The target is an AMIN-like domain-containing protein from Actinomycetaceae.

Target sequence: MNHKARVSVALTTTLAVLALGGCGQSITDPDASGPATTEVETYVPTPYVDTPAETEAPNEEAQWISGPSEQAEGTSRTSLLAHDFRVGVHEDYYRVVVEFVGQGDPGWTVGWTDKSVEVGRGDALPIPQGNVLDVMIHGATWPAVPGAAEYYYNGPADKRLDDSVLAWFDGSFESDTHLAISSDKEREYRVFTLENPKRLVIDLRK

Starting nanobody, numbered sequentially along the chain: QVQLVESGGGLVQAEGSLRLSCLVSGDISGPYYMGWYRQAPGKQREFVARIYRYGSTNYADSVRGRFTISKDNSKKTLYLQMGSLQPEDTAVYYCRLLLNGDYWGQGTQVTVSS

All structures here are models, and every statement about binding is a prediction drawn from them rather than a measurement.

The first trial made the change N58L in the nanobody's CDR2, and predicted affinity rose. N58 had donated a hydrogen bond to the backbone of the target's E73. Leucine cannot form that bond, but it packed against E73, T75 and S76, covering more of the same target loop. The pose shifted as well: the binder's S56 came to rest against the target's Q71 and A72, while the binder's R50 lost its salt bridge to E73. The broader packing probably outweighed the polar contacts given up. N58L was carried forward as the running best.

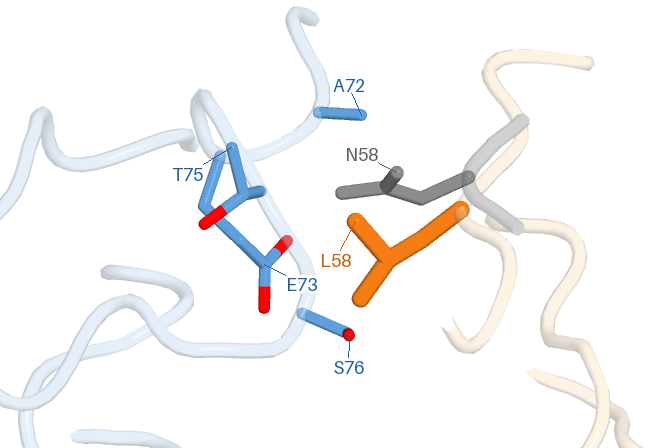
N58L beside the target's A72, E73, T75 and S76, with the old side chain in gray, the new one in orange and target residues in blue. Dashes in these pictures mark polar contacts in a single prediction; the text goes by what most predictions agree on, which may be fewer bonds.

Trial 2 introduced Y54K, also in CDR2, and the modelled interaction got much weaker. The binder's Y54 had lain against the target's P68, E70 and T109, with its backbone hydrogen-bonded to E70. Lysine might seem a natural partner for a glutamate, but the variant could not be placed on the target with confidence, so its contacts were unknown. A flexible, charged chain is probably a poor substitute for a flat ring next to proline and threonine. The running best kept Y54.

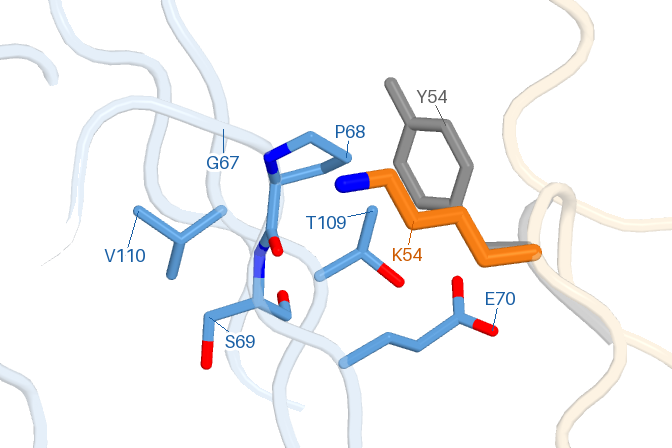
Y54K, laid onto the earlier design's pose, near the target's P68, E70 and T109.

In trial 3, Y52L was predicted to impair binding severely. This CDR2 tyrosine had done two jobs, packing against the target's E70, A72 and H138 and forming a hydrogen bond with E73. Leucine keeps hydrophobic character but has neither the broad ring nor the hydroxyl. No reliable pose emerged, which suggested that hydrophobicity alone was not enough here, and the change was dropped.

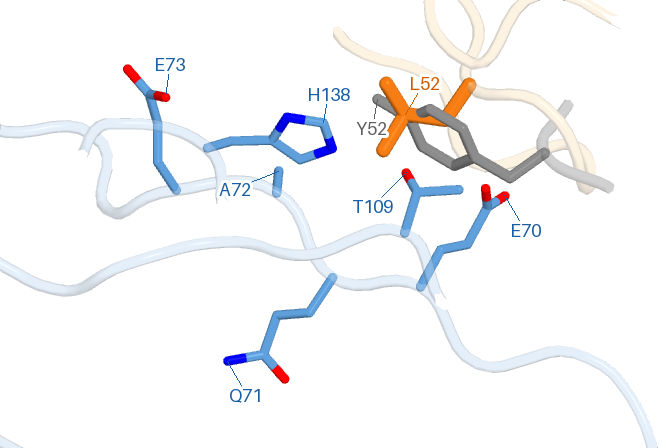
Y52L among the target's E70, A72, E73 and H138.

Trial 4 tested Y54S, and predicted affinity fell sharply. Serine retains a hydroxyl but is far too short to cover the surface that the ring had occupied across the target's P68, E70 and T109. The model gave no dependable placement. In principle serine could still make the backbone hydrogen bond to E70, so the missing side-chain packing was the likelier cause. The running best was unchanged.

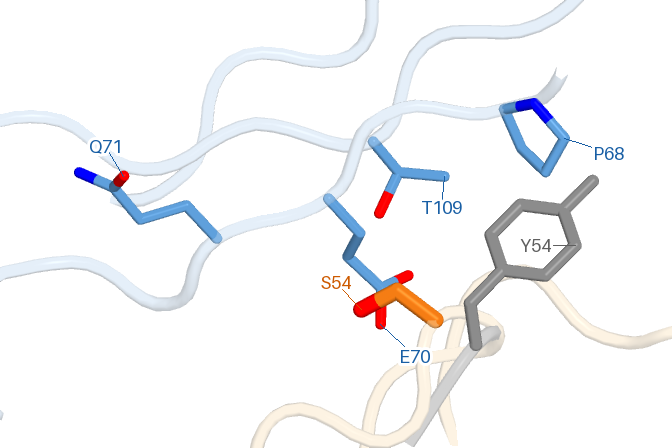
Y54S, superimposed on the earlier pose, with the target's P68, E70, Q71 and T109.

Trial 5 combined Y52N/Y54S and left the modelled interaction far weaker. Both rings that had packed against the target's E70 gave way to small polar groups, and the binding mode became uncertain. Since Y54S had been very damaging alone, this pair revealed little about asparagine at position 52. Neither change was kept.

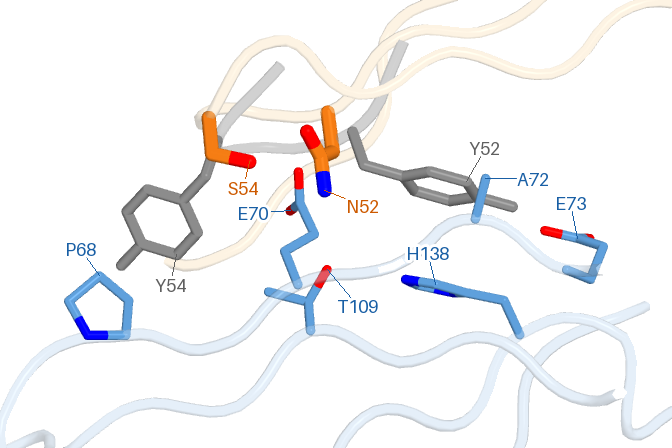
Y52N/Y54S on the earlier pose, alongside the target's P68, E70, A72, E73, T109 and H138.

With L58Y in trial 6, predicted affinity dropped steeply. The binder's L58 had packed against the target's E73, T75 and S76, whereas tyrosine reached only E73. The pose moved and other contacts disappeared: the framework residue F47 left the target's S76, the binder's S56 left A72, and the framework residue D61 lost its salt bridge to the target's R77. The rigid ring was probably too bulky to let this face of the nanobody settle against the loop. A larger side chain can thus end up making less contact. Leucine stayed.

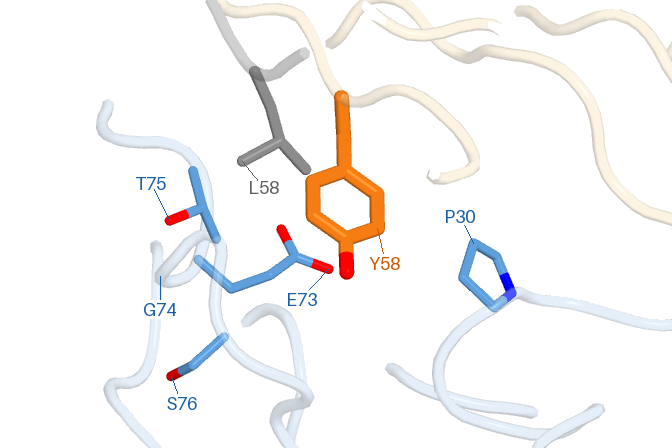
L58Y next to the target's E73, G74, T75 and S76.

Trial 7 paired Y52W/Y54E, which was predicted to impair binding greatly. Tryptophan kept position 52 aromatic, but it is larger than tyrosine and lacks the hydroxyl suited to bonding with the target's E73. Glutamate at 54 removed a ring and would have brought a negative charge close to the target's E70. Either could have been harmful, and without a trustworthy pose or the single variants their effects could not be separated. The pair was discarded.

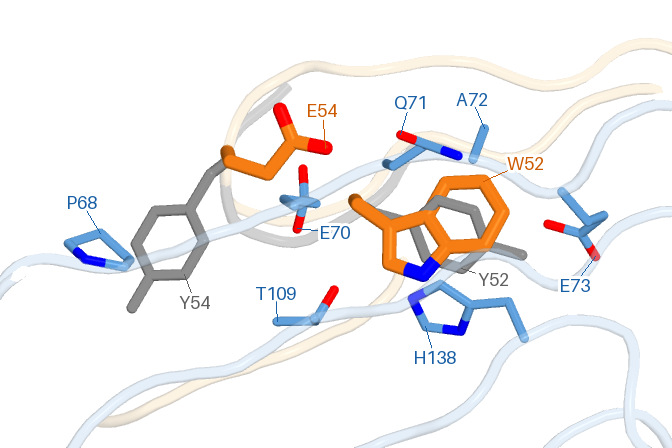
Y52W/Y54E, overlaid on the earlier pose, with the target's P68, E70, A72, E73, T109 and H138.

Trial 8 made Y52N by itself, and the modelled interaction again got much weaker. Asparagine can donate hydrogen bonds, but it is unlikely to span the distance to the target's E73 while also filling the space beside E70, A72 and H138. The variant had no well-defined position on the target. Together with Y52L, this suggested that neither a polar group nor an aliphatic one could stand in for the whole tyrosine. Y52 remained in the running best.

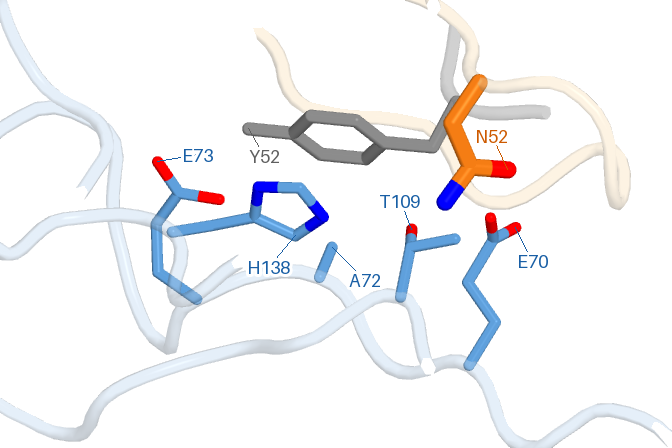
Y52N, placed on the earlier pose, near the target's E70, A72, E73 and H138.

In trial 9, Y54H/S56N brought a large fall in predicted affinity. The binder's S56 had hydrogen-bonded to the target's E70 through both backbone and side chain, and had fitted closely against E70, Q71 and A72. Asparagine may have crowded that spot, while histidine at 54 offered a smaller, more polar ring than tyrosine. The complex could not be modelled with confidence, and the loss could not be assigned to either change. Both were set aside.

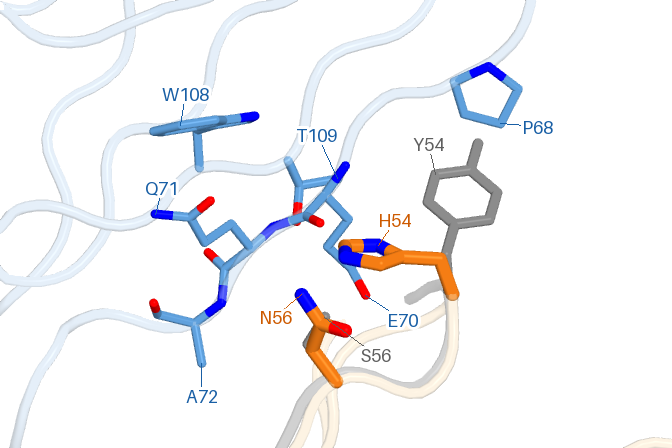
Y54H/S56N on the earlier pose, beside the target's P68, E70, Q71, A72 and T109.

Trial 10 made D102S in CDR3, and the modelled interaction got stronger. The binder's D102 had packed against the target's F173, but its negative charge had sat close to that of the target's E174. Serine preserved the contact with F173 and removed the charge, so relief of repulsion was the likely explanation. Elsewhere, the binder's R53 gained packing against the target's T109, and the binder's N100 met G122 and formed a backbone-to-backbone hydrogen bond with G120. The running best now carried N58L/D102S.

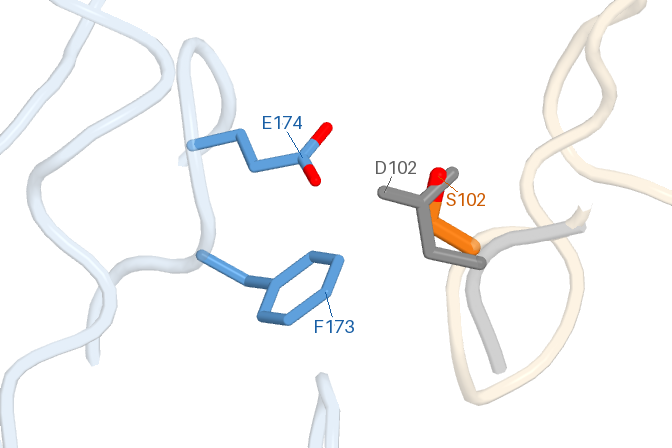
D102S by the target's F173 and E174, with the old binder laid onto the new pose.

Trial 11 tried L58Q, and predicted affinity stayed about level. Glutamine gave up leucine's packing on the target's T75 and S76, rested against A72 and E73 instead, and hydrogen-bonded to the backbone of E73 and G74. As the pose shifted, CDR1 became more involved: Y32 met the target's T109, and Y33 packed against H138 and hydrogen-bonded to D176. In exchange, the binder lost the contact of F47 with S76, the hydrogen bond of Y52 to E73 and the salt bridge of D61 to R77. These gains and losses apparently balanced, so position 58 did not strictly need a hydrophobic residue. With no clear advantage for glutamine, the running best retained leucine.

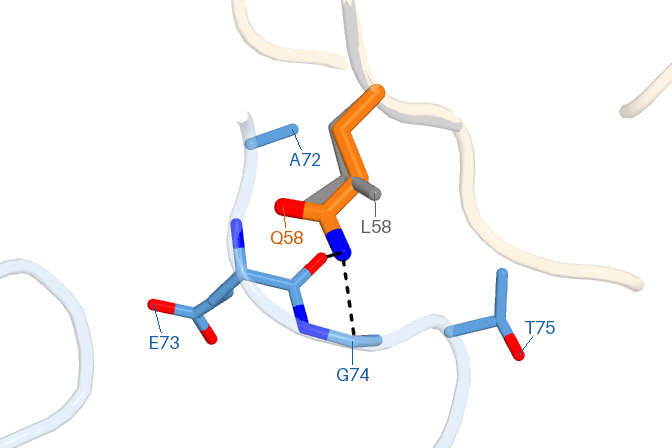
L58Q with the target's A72, E73, G74 and T75, the old binder being superimposed on the new pose.

Y54N, in trial 12, was predicted to impair binding heavily. A short amide offers little of the surface that tyrosine had presented to the target's P68, E70 and T109, and no convincing pose was found. Lysine, serine and asparagine had now each been tested alone at this position with the same result. They differ in length and charge, so the absence of the ring was the simplest shared explanation. The change was not adopted.

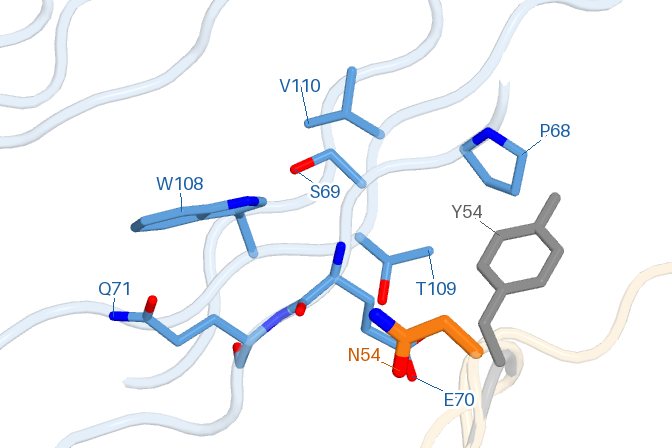
Y54N, laid onto the earlier pose, near the target's P68, E70, Q71 and T109.

Trial 13 introduced G55S/N100S, and predicted affinity rose. In CDR2, S55 kept the backbone hydrogen bond that glycine had made to the target's E70. In CDR3, S100 had no steady contact with the target, whereas N100 had bonded to G120 and packed against G122. The pose also shifted. The contacts did not explain the gain. Serine at 55 may have steadied the loop by restricting its backbone, but neither change was tested alone, so neither could take the credit. Both joined the running best.

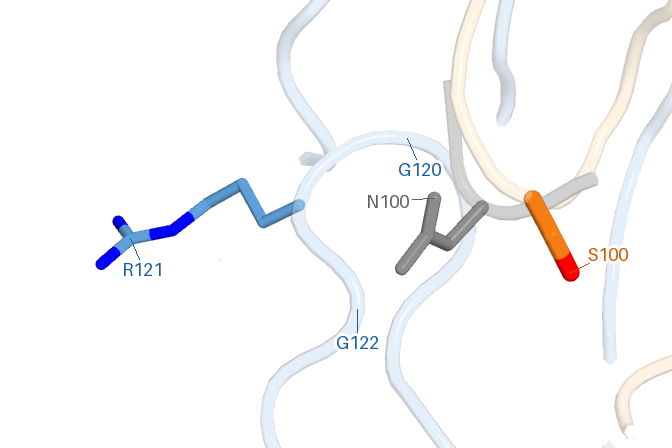
N100S beside the target's G120, R121 and G122.

Trial 14 made Y52D, and the modelled interaction became far weaker. Aspartate removed the ring that had packed against the target's E70, A72 and H138, and the variant could not be positioned reliably. Its charge would probably have been unwelcome near E70 and E73. However, neutral leucine and asparagine had also caused large losses here, so losing the tyrosine may have been enough. The running best stood.

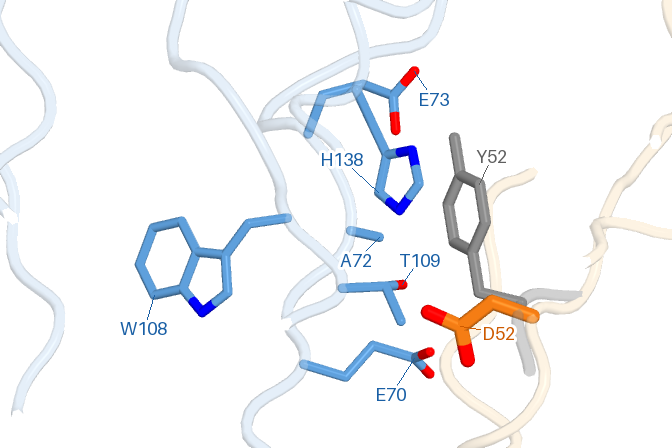
Y52D, overlaid on the earlier pose, among the target's E70, A72, E73 and H138.

In trial 15, Y33W/Y54R lowered predicted affinity by a wide margin. The binder's Y33, in CDR1, had only grazed the target's S175 and D176, while Y54 had been closely engaged with P68, E70 and T109. The model yielded no credible arrangement for the pair. The earlier results at position 54 made Y54R the likelier cause, although a contribution from Y33W could not be excluded. Neither was carried forward.

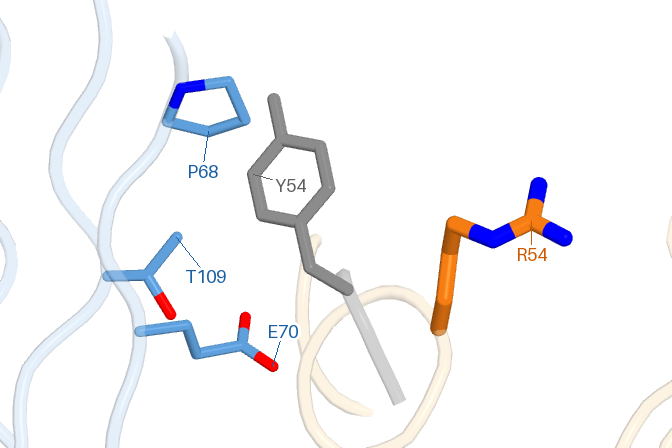
Y54R on the earlier pose, with the target's P68, E70 and T109.

The best design overall was the one from trial 13, carrying G55S/N58L/N100S/D102S. Its predicted binding was far stronger than that of the starting nanobody, and its interface was modelled with confidence.

Final sequence: QVQLVESGGGLVQAEGSLRLSCLVSGDISGPYYMGWYRQAPGKQREFVARIYRYSSTLYADSVRGRFTISKDNSKKTLYLQMGSLQPEDTAVYYCRLLLSGSYWGQGTQVTVSS

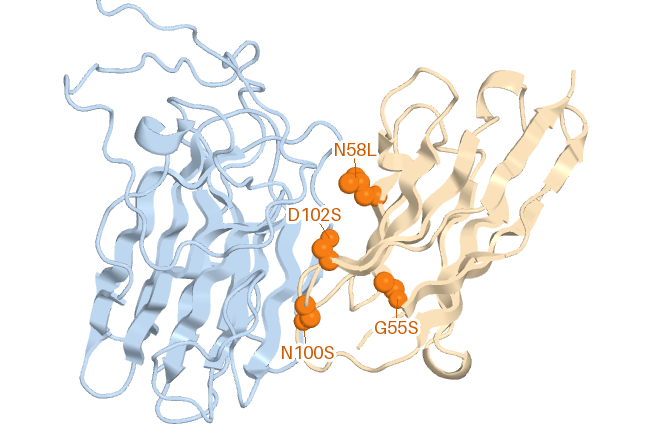
The whole final complex, with the target in pale blue, the binder in pale orange and side chains that differ from the start as orange spheres.

For this target, the predictions favored an interface built around CDR2. Binder residues 53 to 56 formed backbone hydrogen bonds to the target's E70, with the small S56 adding one from its side chain. Tyrosine was preferred at 52, against E70, A72 and H138 and within bonding reach of E73, and at 54, against P68, E70 and T109. Every variant that replaced either tyrosine suffered a large predicted loss, although no other aromatic residue was tested alone at those positions.

Along the target loop from E73 to R77, the predictions favored leucine or glutamine at binder position 58 over the original asparagine, and strongly disfavored a bulky tyrosine. In the best design this loop also met the binder's F47 at S76 and formed salt bridges from E73 to the binder's R50 and from R77 to D61. In CDR3, L98 and a small neutral residue at 102 rested against the target's F173, while R96 paired with E174. Serines at 55 and 100 were favored as a pair. The models argued against removing either CDR2 tyrosine, crowding position 58 or placing a negative charge beside the target's E174.